The target is an OB-fold domain-containing protein from a Betaproteobacteria bacterium, and the sequence used here may be a single domain of it. The site is a face of beta strands bordered by loops, and the binder is a helical minibinder of 85 residues. Every structure and binding outcome described here comes from a computer prediction, not from a measurement.

Target sequence: MKIYRCVNCEESTVVQPAVCASCMGYEFELSEGPAEGTLLSFTTIRRAPAGINLISPYHVCVVEMDTGLRVTGVLEFADKEPELGQPVYELRQDGTQVHFSSSPNH

Starting binder sequence: SKELRKRLLERLKEAKEEAKSQGGDPNILILFKHAIAAVESEEFDYEEVIENLKKFAKLLKAMGSPDAERMKKMLEDIIEEFENQ

Predicted starting complex, target first:
């Protein structure tokens, strides 16, 4: 997962902001972050809207990465009902949307 | 109703603009993207959308940031306004 760290205050995010929300700085250092995290919260959307390129039903989730960074994304390829606290793995980034899987080999 | 759908859409777009003005945190913006798309869907279901907004408020709580707390409160105000329409 790509992680952007503000060079001034060291605040991190998964999408490069135009300006750091904490210190108003403009410079960020790019690094490769963890690929796995813990499912902290989720909700199931039963009918995907036409503009969302996902198979219904899908889950919108908050994942806590191993670094403590919390990321909002979607959970794909869940074979069964998601469980809070389960491990999840970065599948891909689609612009600002991070996609997670319940399987490490997906 | 058609008027209710239009008002809900306007309020959700206003909330998304507020999220952009406070820093544009993509973790927050993505929730409003999904909410707005659901209202714009041809299969729009008012009660289902309201229930999903409540679930998105819980996701904002799980984010735990000051920005997420502010947007959670704004979303809760929207839910209260539209819940019994």
């Amino acid at each position: 997962m790509k992680i952007y760290r503000c060079v001034n205050c060291e605040e991190s995010t998964v999408v490069q902001p135009a300006v750091c929300a904490s210190c108003m700085g403009y410079e960020f250092e790019l690094s490769e972050g963890p690929a796995e995290g813990t499912l902290l919260s989720f909700t199931t959307i039963r009918r995907a809207p036409a503009g969302i390129n996902l198979i219904s039903p899908y889950h919108v989730c908050v994942v806590e990465m191993d670094t403590g960074l919390r990321v909002t994304g979607v959970l794909e390829f869940a074979d069964k009902e998601p469980e809070l606290g389960q491990p999840v793995y970065e599948l891909r980034q689609d612009g600002t949307q991070v996609h997670f899987s319940s399987s490490p080999n997906h | 109703s058609k008027e209710l759908r239009k008002r809900l859409l306007e309020r959700l777009k206003e909330a998304k603009e507020e999220a952009k003005s406070q820093g544009g945190d993509p973790n927050i913006l993505i929730l409003f993207k999904h909410a707005i798309a659901a209202v714009e869907s041809e299969e729009f279901d008012y009660e289902e959308v309201i229930e999903n907004l409540k679930k998105f408020a819980k996701l904002l709580k799980a984010m735990g940031s000051p920005d997420a707390e502010r947007m959670k409160k704004m979303l809760e105000d929207i839910i209260e306004e539209f819940e019994n329409q």

The starting design meets the target through helices 2 and 3. From helix 2, binder N27 hydrogen bonds to target T72, and binder H34 lies against target I52, Y58 and V60. From helix 3, binder F56, L59 and M63 cover a strand surface that includes target T43, I45, V60 and V62. Binder E43 and E48 form salt bridges with target R47. Each candidate is made from the running best and compared with it, beginning with this design.

The first candidate carries D45E, and what it does to predicted binding is leave it about as is. Binder D45, in the loop before helix 3, only grazes target R47, and the longer glutamate finds no lasting partner. With the charge unchanged and little contact to lose, the running best stays the same.

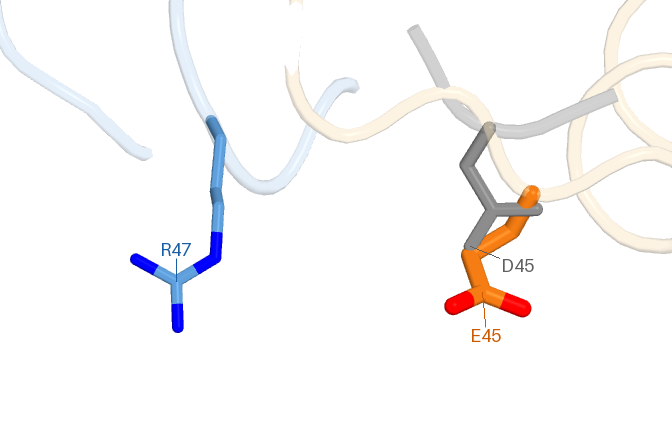
Binder D45E beside target R47, with the old side chain in gray, the new one in orange and the target in blue. Throughout, dashed lines are the polar contacts of just the one model drawn; some don't hold up in repeat predictions, and the text doesn't count them.

The combination N27D, L31R and L59Y, compared with the running best, produces far looser predicted binding. The model cannot place this binder with confidence, so there are no new contacts to read. Before mutation, binder N27 and L31 both meet target T72, while binder L59 sits among target S41, F42, T43, V60 and V62. New charges at one contact and a bulky ring at the other could each be disruptive, and their effects cannot be separated.

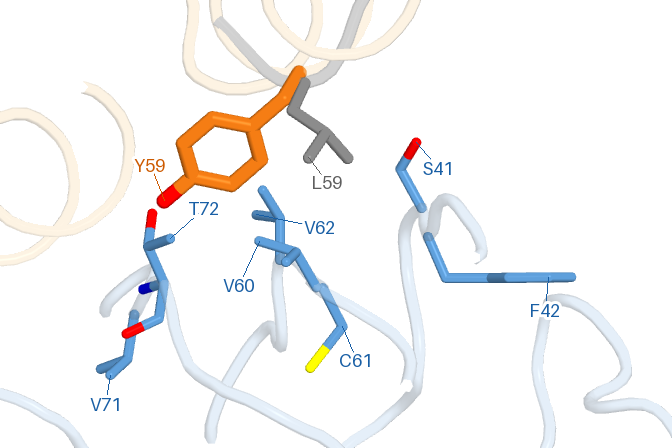
Binder L59Y, with the variant laid onto the earlier design's pose, among target S41, F42, V60, C61, V62, V71 and T72.

Next is K33E in helix 2: likely a better binder than the running best. Binder K33 rests against target I52, whereas the glutamate makes no sustained contact. The gains appear elsewhere, as binder D25 hydrogen bonds to target T13, and binder N27 meets target V14 and strengthens its hydrogen-bond network with T72. Binder I30 and F56 give up packing against target T72 and T43, respectively. The charge reversal may let helix 2 settle differently, although the link is indirect. K33E is carried forward.

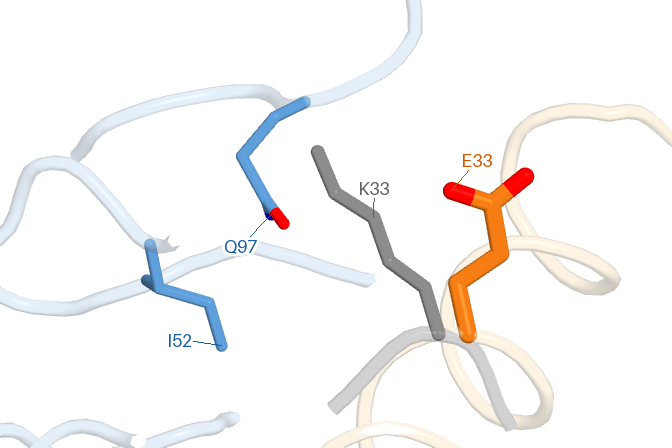
Binder K33E with target I52 and Q97.

What A37G, E40K and N52D together do to predicted binding is weaken it greatly. Binder A37 packs against target P49 and I52, and glycine exchanges that for a backbone-to-backbone hydrogen bond with target A50. Binder K40 only brushes A50, while binder D52 moves closer to target I45. Meanwhile, the contacts that binder D25 and N27 gained with K33E disappear. That loss may matter, but it cannot be assigned to any one mutation.

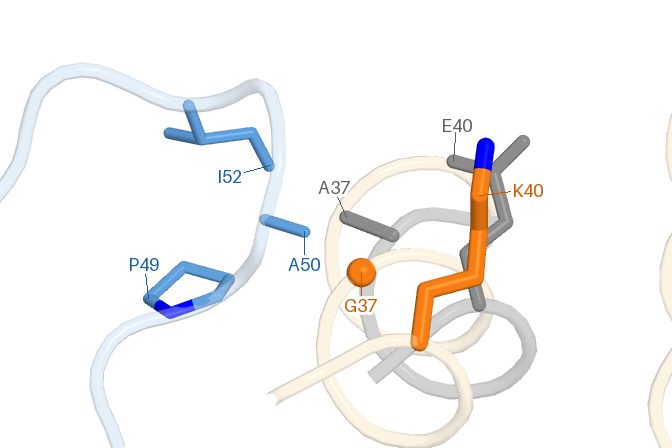
Binder A37G and E40K along target P49, A50 and I52.

The set A38L, N52D and A62V also produces much looser modelled binding than the running best. Each new side chain adds packing: binder L38 against target I45 and P49, D52 against I45, and V62 against target L40 and S41. Yet the recent gains at binder D25 and N27 are again lost. Extra bulk may shift the helices, and more contact at the mutated positions is evidently no guarantee of a better prediction.

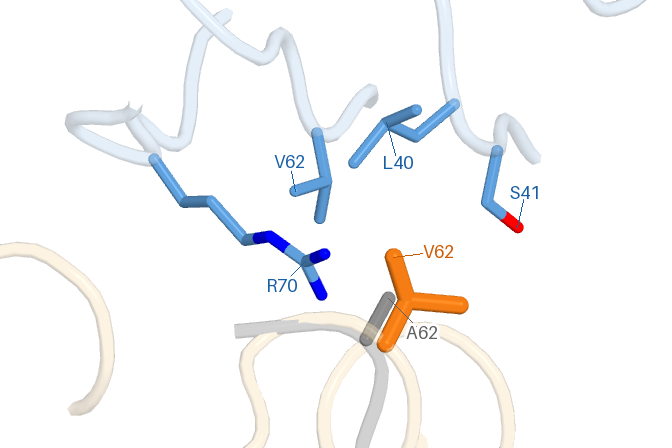
Binder A62V with target L40, S41, V62 and R70.

The single mutation L59M in helix 3: likely a far poorer binder than the running best. Binder L59 contacts target S41, F42, T43, V60, C61 and V62. Methionine keeps most of this patch but leaves S41 and T43, and the hydrogen bond from binder D25 to target T13 is lost at a distance. Both side chains are hydrophobic, which suggests that the branched shape of leucine matters as well as its chemistry.

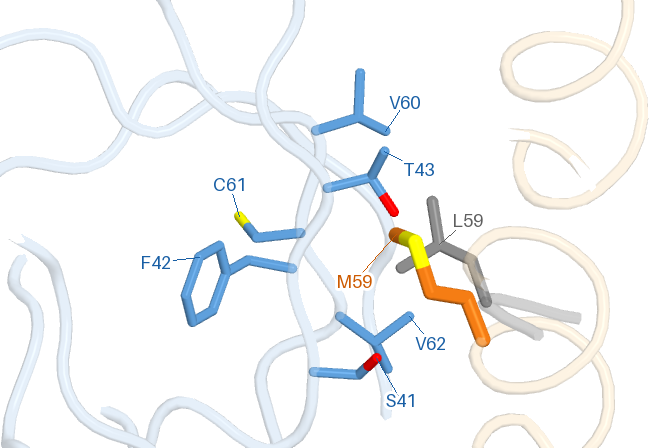
Binder L59M against target S41, F42, T43, V60, C61 and V62.

What I28N does to predicted binding is leave it roughly where it is. Binder I28 makes only glancing contact with target T72, and asparagine can hydrogen bond to it. Binder G24 and D25 also gain bonds to the target backbone around V14, V15 and V19. In exchange, D25 releases target T13 and binder N27 loses part of its bonding to T72. The trade appears even, and the running best still carries only K33E.

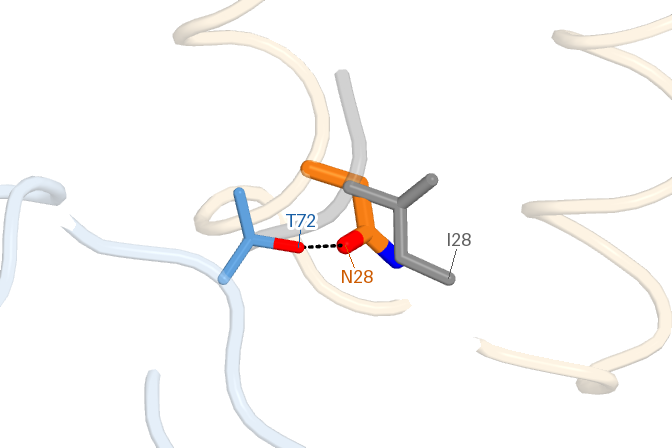
Binder I28N next to target T72.

Combining N27A, A37F and A62Y produces far looser predicted binding than the running best. Alanine at binder position 27 still touches target T72 but loses the hydrogen bonds. Binder F37 reaches along target R47, A48 and P49, and binder Y62 extends to target L40 and S41. The binder as a whole shifts on the target. The missing polar anchor, the large rings or both could be responsible.

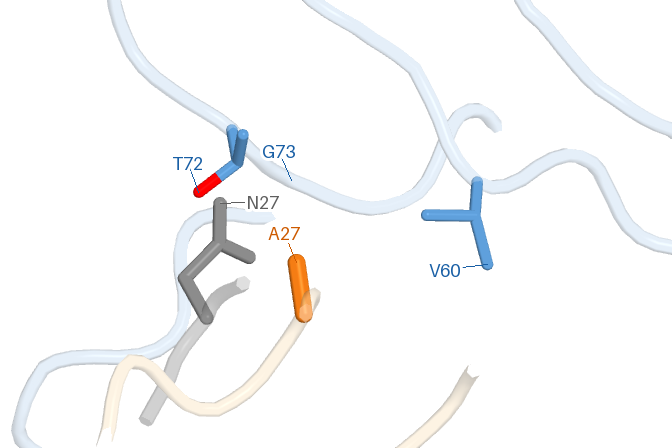
Binder N27A, with the old binder laid onto the new pose, near target V60, T72 and G73.

I28N, A37G and N52D together: likely a better binder than the running best. Binder N28 only skims target T72 here, and binder D52 packs against target I45. Binder G37 again bonds backbone to backbone with target A50, and nearby binder S41 gains a hydrogen bond to the backbone of target A48. Unlike the earlier candidate with A37G, E40K and N52D, this one retains the bond from binder D25 to target T13 and the N27 network at T72. Both ends of helix 2 are thus held, a plausible reason for the gain. All three mutations join K33E in the new running best.

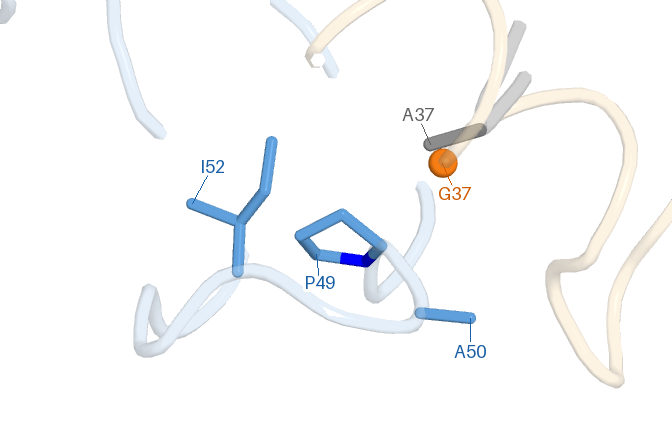
Binder A37G beside target P49, A50 and I52.

What N28D does to predicted binding is weaken it sharply. The aspartate forms a hydrogen bond to target T72 that binder N28 lacks, but binder D25 loses packing against target T13, and binder N27 loses it against V15 and V71. Since the two side chains are nearly the same shape, the negative charge is the likely difficulty. It may be costly to strip of water, or unwelcome so near binder D25.

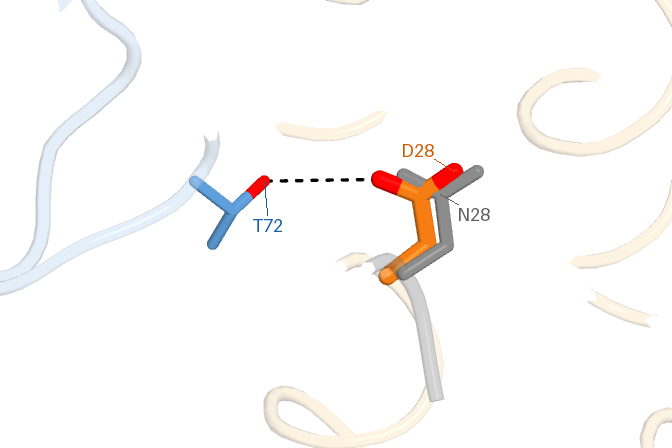
Binder N28D next to target T72.

H34F, set against the running best, produces about equivalent predicted binding. Binder H34 packs against target I52, Y58 and V60 and hydrogen bonds to Q97. Phenylalanine gives up that bond, keeps the packing and reaches target L54 too. This largely hydrophobic patch seems to accept either ring, with added packing perhaps offsetting the polar loss. Histidine stays.

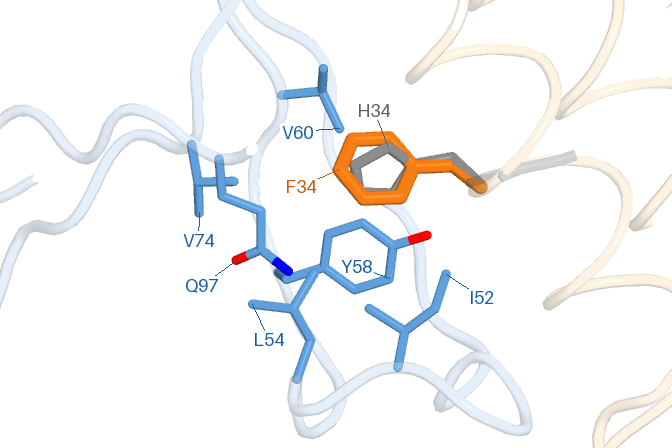
Binder H34F among target I52, L54, Y58, V60, V74 and Q97.

E40K on its own: likely on par with the running best, and not kept. At binder position 40, glutamate and lysine alike only brush target A50. The comparison with an earlier result is useful, because this candidate differs from the much weaker A37G, E40K and N52D design only by I28N. That mutation, neutral when first tried, therefore appears to matter in combination.

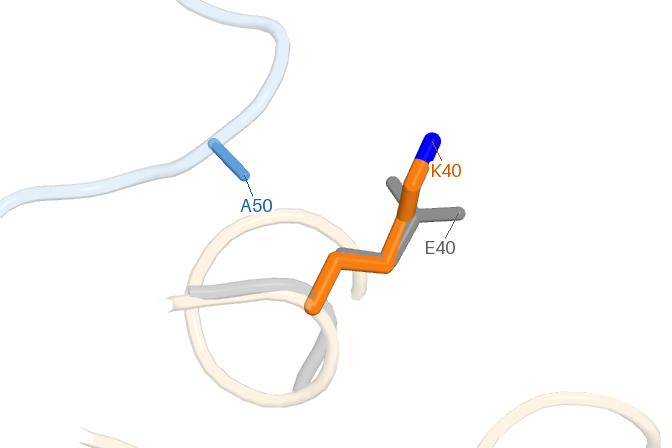
Binder E40K near target A50.

What Q22L does to predicted binding is weaken it by a wide margin. Binder position 22, in helix 1, has only marginal contact with target M24 as either glutamine or leucine. Binder D25 loses its packing against target T13, but the contacts do not explain so large a drop.

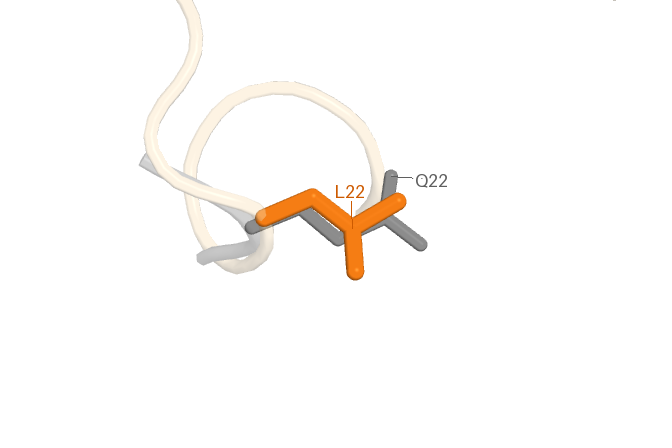
Binder Q22L, with no target residue close enough to be drawn.

D25E, K55Q and D67S together produce looser predicted binding than the running best. The longer binder E25 still lies against target T13, but it loses the hydrogen bond and brings its charge close to target E11. Binder Q55 keeps the contact with target T43, while binder S67 draws back from target A21. Binder N27 also loses part of its hold on T72. Repulsion from E11 is a reasonable suspect, though it is not tested alone.

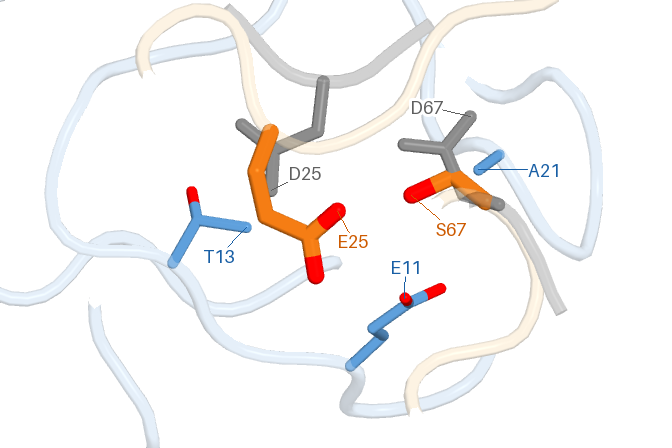
Binder D25E and D67S with target E11, T13 and A21.

N27V, near the start of helix 2: likely a much poorer binder than the running best. Binder N27 packs against target V15, V71 and T72 and hydrogen bonds to both the side chain and the backbone of T72. Valine keeps only nonpolar contact, with V14 and V15. Binder N28 picks up a bond to T72, but those from binder D25 to target T13 and from binder S41 to target A48 go. This isolated change suggests that the asparagine amide helps fix the position of the whole helix.

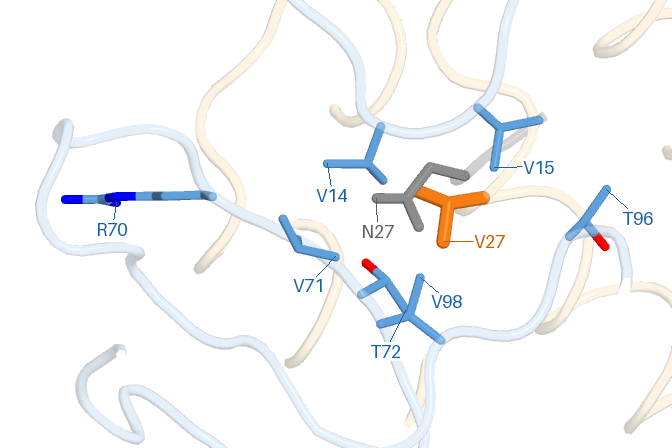
Binder N27V with target V14, V15, R70, V71, T72, T96 and V98.

What G23N, I30V and L59N do to predicted binding is weaken it. Binder N23 comes to rest on target V19, and binder V30 keeps the contact with target Q97. Binder N59 hydrogen bonds to target S41 and the backbone of V60, but of the leucine's broad packing it retains only V62. Polar bonds may be poor compensation for uncovering this hydrophobic patch, although the other mutations could contribute.

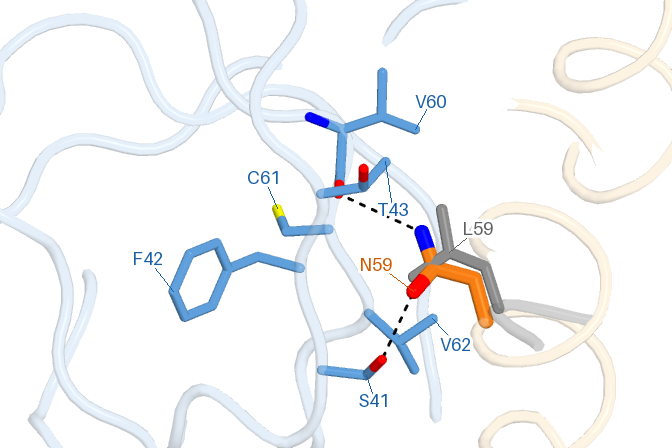
Binder L59N against target S41, F42, T43, V60, C61 and V62.

The reversion G37A, compared with the running best, produces far looser predicted binding. Alanine restores packing against target P49 but removes the backbone hydrogen bond to A50, and binder N27 loses part of its bonding to target T72. Even a methyl group seems to keep helix 2 from approaching this target loop closely enough. The result isolates the value of glycine in this background, though glycine's earlier appearance in a much weaker candidate shows that it is not sufficient.

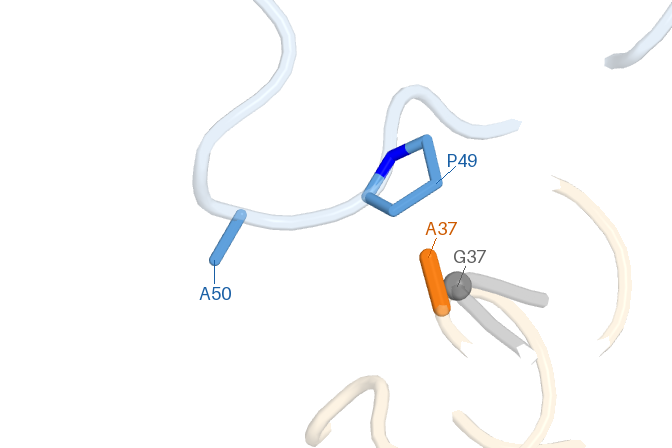
Binder G37A beside target P49 and A50.

D25S, E48A and K55V together: likely on par with the running best, which is retained. Binder S25 loses the hydrogen bond to target T13, binder A48 loses the salt bridge to target R47, and binder V55 still packs against target T43. These outer polar contacts appear dispensable, at least in this combination. That also cautions against blaming earlier drops on the T13 bond alone.

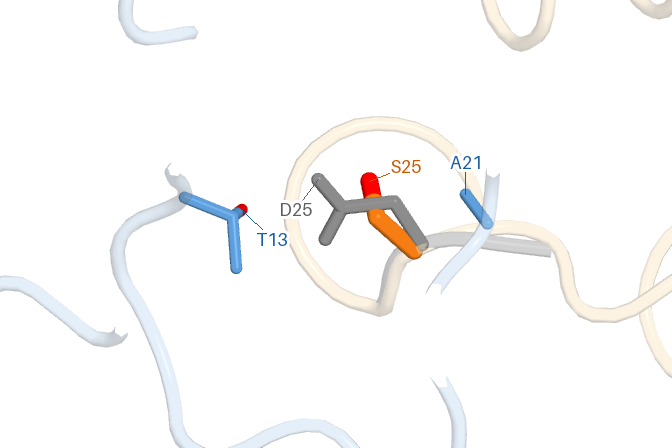
Binder D25S near target T13 and A21.

What H34R, E43R and L59Y do to predicted binding is weaken it severely, and no reliable bound arrangement emerges. Binder H34 and L59 occupy hydrophobic patches, which would now have to take a charge and a larger ring, respectively. Binder E43 lies against target R47, where arginine would put like charges together. L59Y is common to both candidates that the model cannot place, making it a suspect, but it is never tried alone.

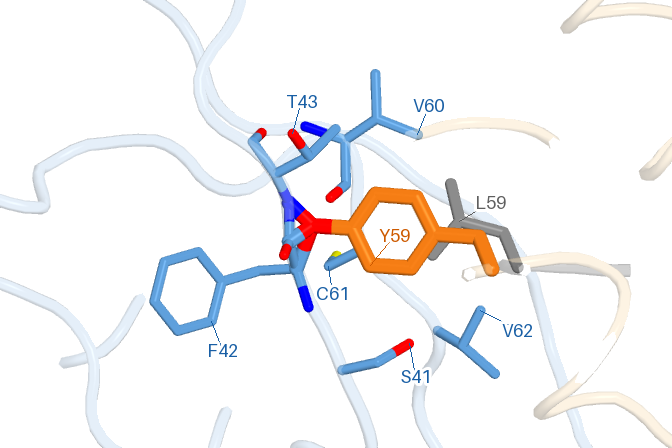
Binder L59Y with target S41, F42, T43, V60, C61 and V62.

The best design overall carries I28N, K33E, A37G and N52D, and it is predicted to bind far better than the starting design, with a confidently modelled interface.

Final binder sequence: SKELRKRLLERLKEAKEEAKSQGGDPNNLILFEHAIGAVESEEFDYEEVIEDLKKFAKLLKAMGSPDAERMKKMLEDIIEEFENQ

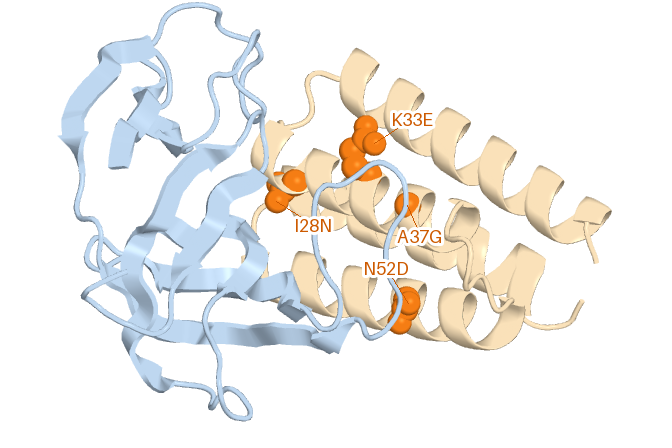
The whole final complex, with the target in pale blue, the binder in pale orange and the side chains that differ from the start as orange spheres.

Against this target, the predictions favor a helix held by hydrogen bonds at both ends. At one end, binder position 27 wants asparagine to engage target T72, with an uncharged asparagine beside it at 28. At the other, glycine at binder position 37 lets the backbone meet target A50. Between them, histidine or phenylalanine at binder position 34 suits target I52, Y58 and V60, and glutamate is preferred to lysine at 33. On helix 3, binder position 59 favors leucine against target F42, V60, C61 and V62, flanked by binder F56 and M63, which are never varied. Binder D52 is retained, though its own contribution is unknown.

The predictions tolerate the changes tried at binder positions 40, 45, 48 and 55, and serine at 25, in the settings where they come out even. They disfavor valine at 27, aspartate at 28, alanine at 37 in the final background, methionine at 59 and, for unclear reasons, leucine at 22. With less certainty, because the evidence comes from combinations, they also argue against tyrosine or asparagine at binder position 59, extra bulk at 62, and like charges placed near target E11 or R47.